Client: The target is a DUF995 domain-containing protein from Octadecabacter, possibly just one domain of it. Its site combines strands rich in aromatic residues with helical patches and a glycine-rich loop.

Target sequence: MFAKKFLNPLKAAPLAVVLSLGTPMFAENSSRARIPEGAVLADPTSLLRMFSGRTSDWGGGSAAFWAADGTFRAVNPSEQSLGYGTWFVTSASRMCYEGTWAWRQDFGVQTRDVDVCTRFMIDAEGQVWTTTEGMGGPWFPFFDDNINTGDFVSPGFEATASMLGMMRVPADG

Starting nanobody: QVQLVESGGGLVQVGGSLRLSCVVSGSGFEIFTVGWYRQAPGKRREMVADITSYGITKYAGSVKGRFTISRDNAKKTSYLQMNNVKPEDTGVYYCRLIFAGQYWGQGTQVTVSS

Here is the predicted structure of the unmutated complex.
């Protein structure tokens, strides 16, 4: 059920949003500045436990389910968008997903390939920190209450696929 | 590449007004859901307001009627208009984008003084 892959060849994907902020204006509470000394990279087994068979709540009605077989489905009903593909973890403390995103815009359904990796550290207090960049950050706190056991995505995914006029998206292995 | 920069934070008197901006650089702003979150000292980040790419808004109960979220897709900017501010509105305000995941800015401090 747990997916572990070789060191992935992922580079910065076109849809990987890079939070590259210069000096923050009037912001003293940057999460980048707060990561404690002594934080260590998350091991791959811990990453698998954090995600496999669970749903990430991205907020705004958006969520992704990380199936134990290494597939994922994502949905944002408010945007009439969905995503699907594969996910995995690496020995470099990354959780990565790659797949296809679809949404309605202007004159029809648009699609885009997505390739995203995030890296994880755990501090001495057990707080998990995450980044889409290299080890220099910026780092942001990752809270376990934003990820829940079970598939809370598939019904919304199916409804959104129907609304987009898509045939049932291949999700079977 | 997408980058987010919040601005407009600062000191504001109780009952006053302040407008926060989130400028997004890079392509694809028109497909993101934009949200504003805040974190008070010693508390977790909480949702304040969201706006979809279609302009549909949602507000936390504690700010409804006082705060207004908007977006200008041509300027790739979201605004949070804060009116009738209260001491409990003090905190760091973060812009967040959602598309194929979520993305956060570094935040801007808002301090409400009595």
């Amino acid at each position: 059920m747990f997916a572990k892959k070789f060191l992935n060849p992922l580079k910065a994907a076109p849809l990987a949003v890079v939070l590259s902020l210069g000096t923050p204006m009037f912001a003293e509470n940057s999460s980048r500045a707060r990561i404690p000394e002594g934080a260590v990279l998350a091991d791959p087994t811990s990453l698998l436990r954090m995600f496999s068979g669970r749903t990430s709540d991205w907020g705004g009605g958006s969520a992704a389910f990380w199936a134990a077989d290494g597939t994922f489905r994502a949905v944002n009903p408010s945007e009439q968008s969905l995503g699907y593909g594969t996910w995995f973890v690496t020995s470099a403390s990354r959780m990565c997903y790659e797949g296809t995103w679809a949404w309605r815009q202007d004159f029809g359904v648009q699609t885009r390939d997505v390739d995203v990796c995030t890296r994880f550290m755990i501090d001495a207090e057990g707080q998990v920190w995450t980044t889409t960049e290299g080890m220099g950050g910026p780092w942001f706190p990752f809270f376990d209450d934003n990820i829940n056991t079970g598939d809370f995505v598939s019904p919304g995914f199916e409804a959104t696929a129907s609304m987009l006029g898509m045939m049932r998206v291949p999700a079977d292995g | 590449q997408v980058q987010l920069v919040e601005s407009g934070g600062g000191l504001v008197q109780v009952g006053g007004s302040l407008r926060l901006s989130c400028v997004v650089s890079g392509s694809g702003f028109e497909i993101f859901t934009v949200g504003w979150y805040r974190q008070a000292p010693g508390k977790r980040r909480e949702m304040v307001a969201d706006i979809t790419s279609y302009g549909i808004t949602k507000y936390a109960g504690s700010v409804k009627g006082r705060f207004t979220i908007s977006r200008d897709n041509a300027k790739k900017t979201s605004y949070l208009q804060m009116n009738n501010v209260k001491p409990e509105d003090t905190g760091v305000y973060y812009c967040r984008l959602i598309f194929a995941g979520q993305y956060w800015g570094q935040g801007t401090q808002v301090t409400v003084s009595s």

How do they meet?

Consultant: All structures and outcomes here come from computation, not from measured binding. Numbering is sequential along each chain, without an antibody scheme. In the binder's CDR3, Phe99 and Ala100 rest against target Trp101, while Thr33 in CDR1 and Ser53 in CDR2 hydrogen-bond to target Glu79.

Client: The first trial makes the binder mutations F32Y, T52L and I98V. What happens?

Consultant: Together they are predicted to improve binding, giving the new parent sequence. In CDR2, Thr52 only grazes target Ser78 and Glu79, whereas the longer leucine packs against both. In CDR3, position 98 trades target Gly59 for Trp58, a plausible hydrophobic partner for valine. Position 32 in CDR1 stays marginal. The pose shifts, and binder Tyr54 loses its packing against target Glu79. No single mutation can take the credit.

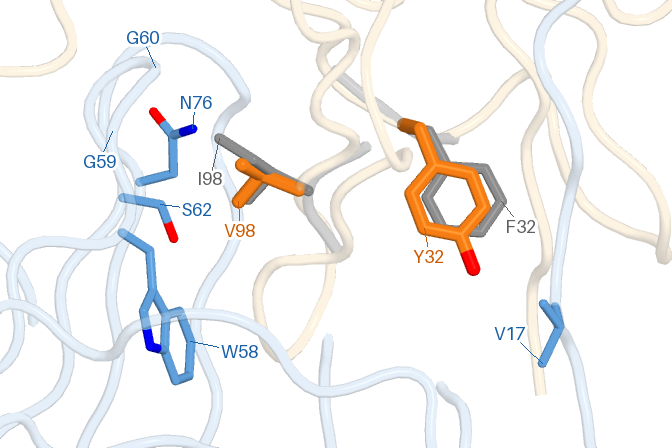
I98V and F32Y are shown with old side chains gray, new ones orange, and target residues including Trp58 and Gly59 blue. Throughout, dashed lines are the polar contacts of just the one model drawn; the description keeps to bonds found in a majority of the models.

Client: What about G28L, Y32I and R96I?

Consultant: This set is computed to be unfavorable, so the parent stays. Leu28 in CDR1 gains contact with target Arg112, and binder Ile32 remains peripheral, but position 96 in CDR3 loses target Gly59. Binder Tyr54 also loses its hydrogen bond to the target's Arg104 backbone. These losses may outweigh new contacts elsewhere, with target Gln105, Phe143 and Trp58.

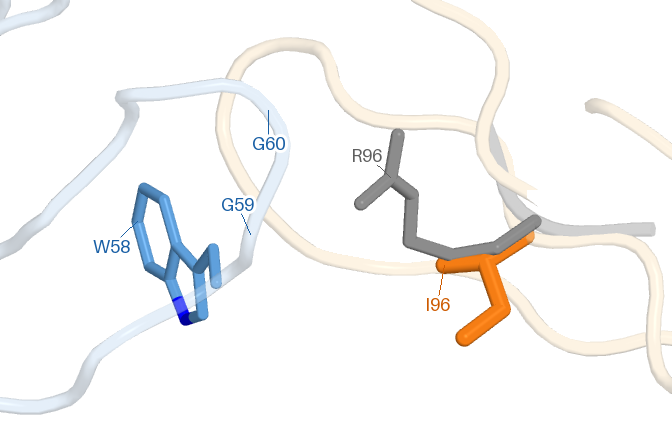
R96I appears with target Trp58, Gly59 and Gly60.

Client: And D50Q, F99W and Y103F?

Consultant: They are predicted to impair binding severely and are dropped. In the parent, Phe99 lies against target Trp101 and Trp103, while binder Asp50 and Tyr103 make only glancing contact. A larger ring at 99 might fit poorly, but the variant has no reliable pose to inspect.

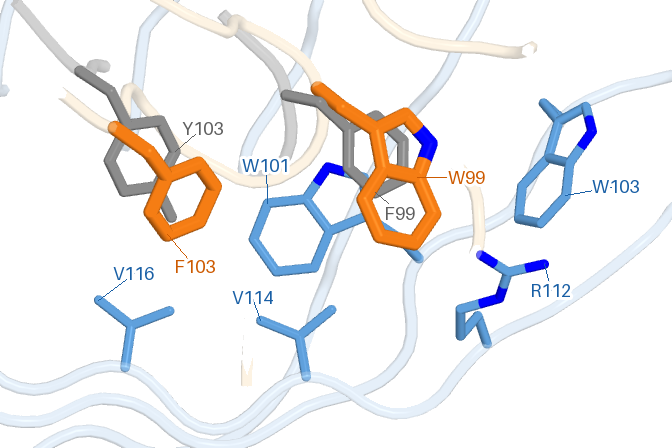
F99W and Y103F are drawn with target Trp101, Trp103 and Val116.

Client: How does F99W fare with G28Y and Y103N?

Consultant: That combination is predicted to be strongly deleterious, leaving the parent unchanged. Its placement is uncertain. Since binder Gly28 and Tyr103 offer little contact to lose, suspicion falls on the recurring F99W, though it is never isolated.

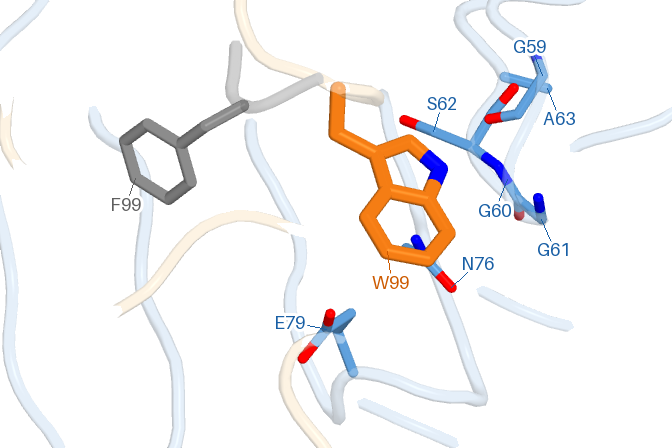
F99W is overlaid on the earlier pose, with target Gly59, Ser62 and Asn76.

Client: What do S53Y, A100I and Q102M do?

Consultant: They are predicted to diminish binding sharply and are discarded, with no dependable pose. The parent's Ser53 hydrogen-bonds to target Glu79, and its Gln102 lies against target Trp58. Binder Ala100 nestles against target Trp101 and Val114, its backbone bonding to target Tyr97. Extra bulk could disrupt such close approaches.

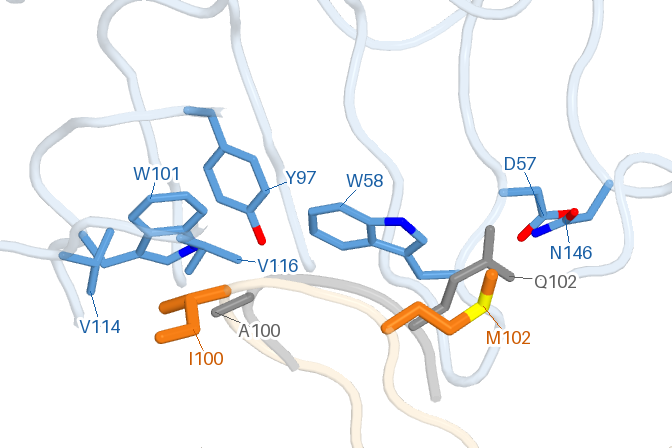
A100I and Q102M appear with target Trp58, Tyr97 and Trp101.

Client: Suppose A100I comes with I31Y and Y54W?

Consultant: The result is computed to be highly unfavorable, and the parent stands. Binder Ile31 normally meets target Trp103, and binder Tyr54 bonds to the target's Arg104 backbone. All three side chains grow, so crowding is possible, but the new contacts are unresolved.

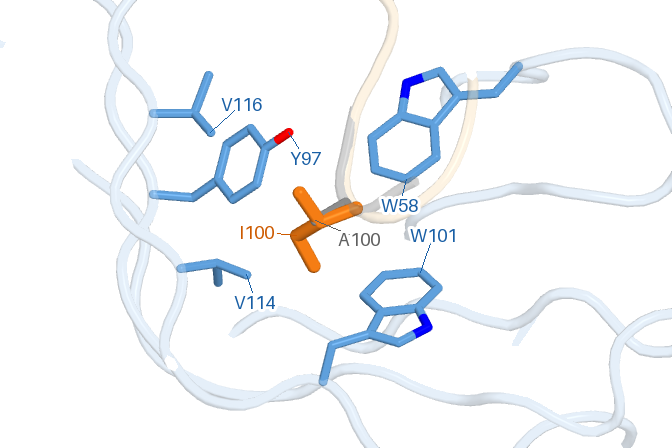
A100I is shown with target Tyr97, Trp101 and Val114.

Client: What comes of D50Y, R96K and G101R?

Consultant: This trial is predicted to boost binding and becomes the parent sequence. In CDR2, Tyr50 packs against target Gly60, which aspartate only brushes; glycine's exposed backbone can suit a flat ring. Binder Lys96 hydrogen-bonds to the target's Trp58 backbone, replacing arginine's packing against target Gly59. Where binder Gly101 hardly engages, arginine reaches target Val116 and hydrogen-bonds to Thr132, as befits a long chain with a polar tip. The pose shifts, and binder Thr33 also meets target Gly60. The credit belongs to the set.

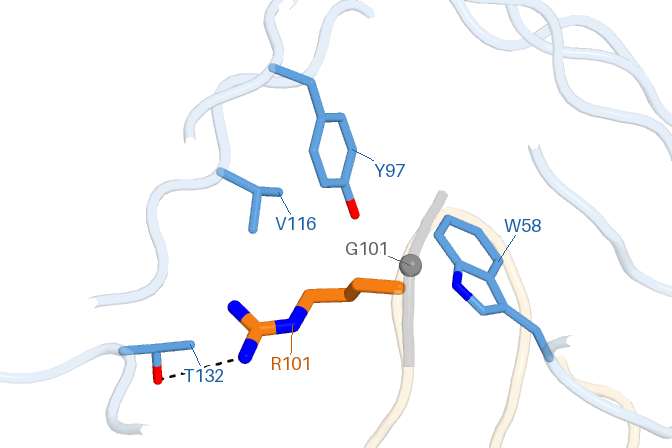
G101R is drawn with target Trp58, Tyr97, Val116 and Thr132.

Client: How about I31Y, L52Y and F99L?

Consultant: These are predicted to impair binding greatly and are not kept. No trustworthy pose emerges. Leucine at 99 removes the ring facing target Trp101 and Trp103, and tyrosine may not reproduce binder Leu52's fit against target Ser78 and Glu79. Ile31 is only marginal in this parent.

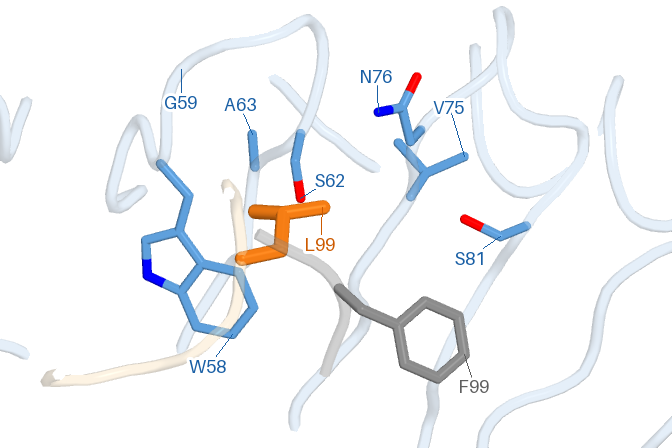
F99L is superimposed on the earlier pose, with target Trp58, Ser62 and Asn76.

Client: And T33L, F99I and R101D?

Consultant: They are predicted to be severely deleterious, so the parent holds. The variant cannot be placed reliably, but leucine lacks the hydroxyl that binder Thr33 offers target Glu79. Aspartate at 101 is probably too short to reach target Thr132, and position 99 again loses its ring.

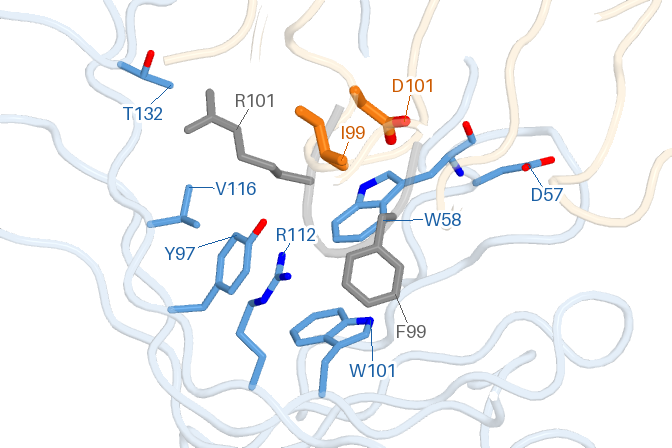
F99I and R101D are laid onto the earlier pose, with target Trp101, Val116 and Thr132.

Client: What follows from I31L, Y32W and Y54F?

Consultant: The trio is computed to be very unfavorable and is set aside. All three parent residues merely skim the target, and the variant's pose is uncertain, so the contacts do not explain this result.

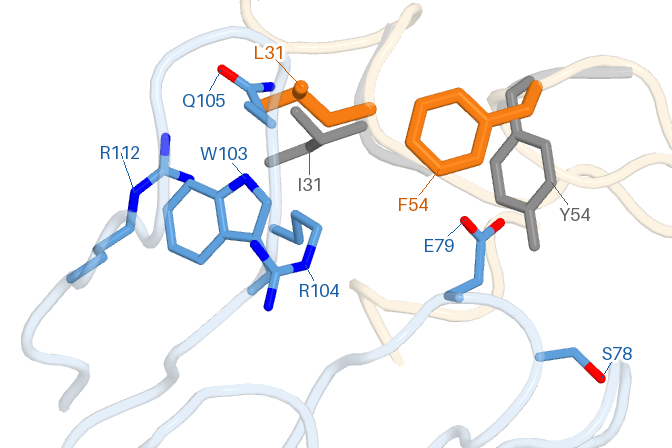
I31L and Y54F are overlaid on the earlier pose, with target Glu79, Trp103 and Arg104.

Client: What about I31Q, T33D and L52E?

Consultant: These mutations are predicted to diminish binding greatly, and the parent remains. Binder Ile31 is peripheral, but Thr33 and Leu52 both contact the target's Glu79. Acids there could repel its carboxylate, although no credible pose confirms this.

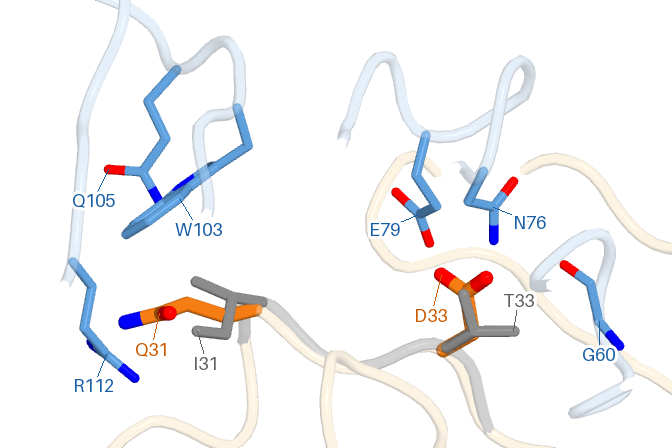
T33D and I31Q are placed on the earlier pose, with target Asn76, Glu79 and Trp103.

Client: How do L52I, Y54L and A100V compare with the parent?

Consultant: They are predicted to be strongly deleterious and are dropped, their contacts unresolved. Branching near the backbone might disturb position 52 beside target Ser78, or position 100 beside target Trp101. Binder Tyr54 has little direct contact to lose.

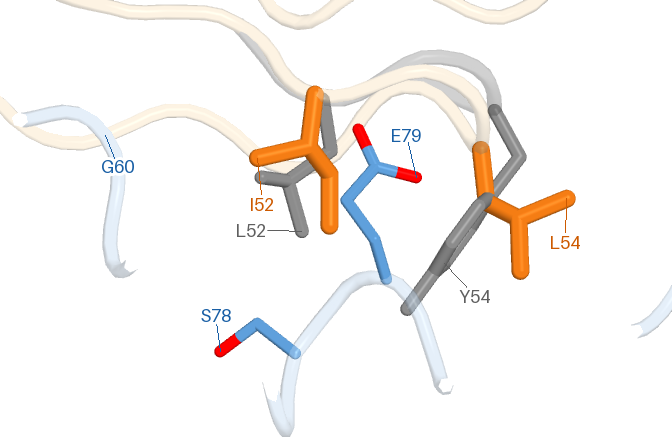
Y54L and L52I are superimposed on the earlier pose, with target Gly60, Ser78 and Glu79.

Client: And Y32F, Y50L and A100S?

Consultant: This set is predicted to impair binding severely and is not retained. Its pose is unclear. Binder Tyr32 is marginal, but Y50L removes the ring against target Gly60. Serine at 100 adds polarity beside target Val114 and, like valine and isoleucine, is larger than alanine, so space may be tight.

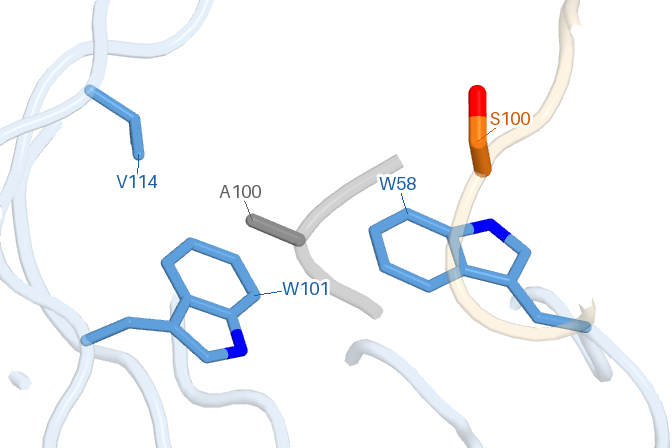
A100S is laid onto the earlier pose, with target Trp58, Trp101 and Val114.

Client: What happens with L52Y, V98S and Q102V?

Consultant: Together they are computed to be highly unfavorable, so nothing carries forward. Binder Val98 and Gln102 both lean on target Trp58, and smaller replacements may cover it less well. Tyrosine at 52 could also crowd target Glu79. Without a reliable pose, both ideas are tentative.

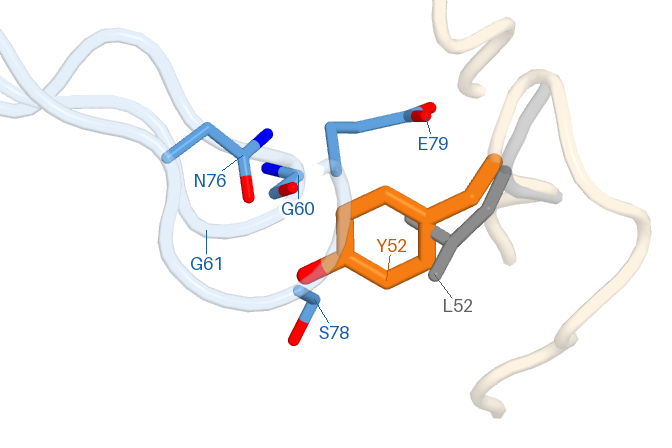
L52Y is overlaid on the earlier pose, with target Asn76, Ser78 and Glu79.

Client: What of Y50W, Y54I and V98P?

Consultant: They are predicted to diminish binding sharply, and the parent stays. The new contacts are unknown. Tryptophan may fit target Gly60 less well than tyrosine, while proline removes a backbone hydrogen-bond donor and could distort CDR3 beside target Trp58. Binder Tyr54's faint contact explains little.

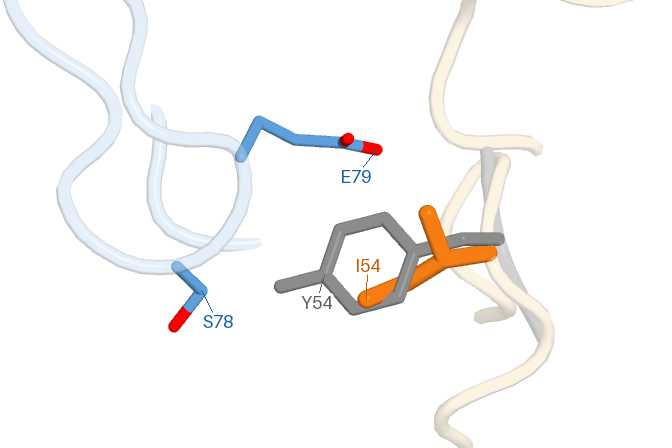
Y54I is placed on the earlier pose, with target Ser78 and Glu79.

Client: Which design is best overall?

Consultant: The one carrying F32Y, D50Y, T52L, R96K, I98V and G101R. Together these are predicted to improve binding greatly over the start, with a confidently modelled interface.

Its sequence is: QVQLVESGGGLVQVGGSLRLSCVVSGSGFEIYTVGWYRQAPGKRREMVAYILSYGITKYAGSVKGRFTISRDNAKKTSYLQMNNVKPEDTGVYYCKLVFARQYWGQGTQVTVSS

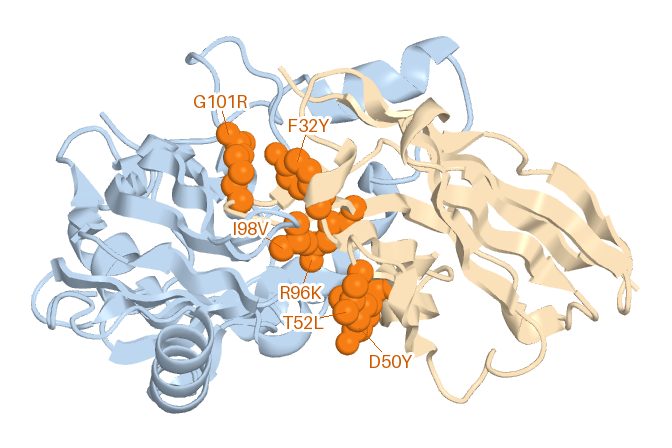
The final complex shows the target in pale blue and the binder in pale orange, with side chains that differ from the start as orange spheres.

Client: So what does this target want from a binder?

Consultant: The predictions favor a CDR3 fitted to the target's aromatic strands: Phe99 against target Trp101 and Trp103, a small Ala100 bonding through its backbone to target Tyr97, and Lys96, Val98 and Gln102 around target Trp58. A long Arg101 reaches target Val116 and Thr132.

Around target Glu79, they favor hydroxyls at binder positions 33 and 53 and leucine at 52, with binder Tyr50 covering target Gly60. In the framework, Arg44 forms a salt bridge with target Asp145, and the Gly105 and Gln106 backbones bond to target Arg32.

They disfavor sets that replace binder Phe99, enlarge Ala100 or put acids near target Glu79. Even the lightly engaged binder Ile31 and Tyr54 are not evidently free to vary. Because mutations always come in groups, each single-position preference remains an inference.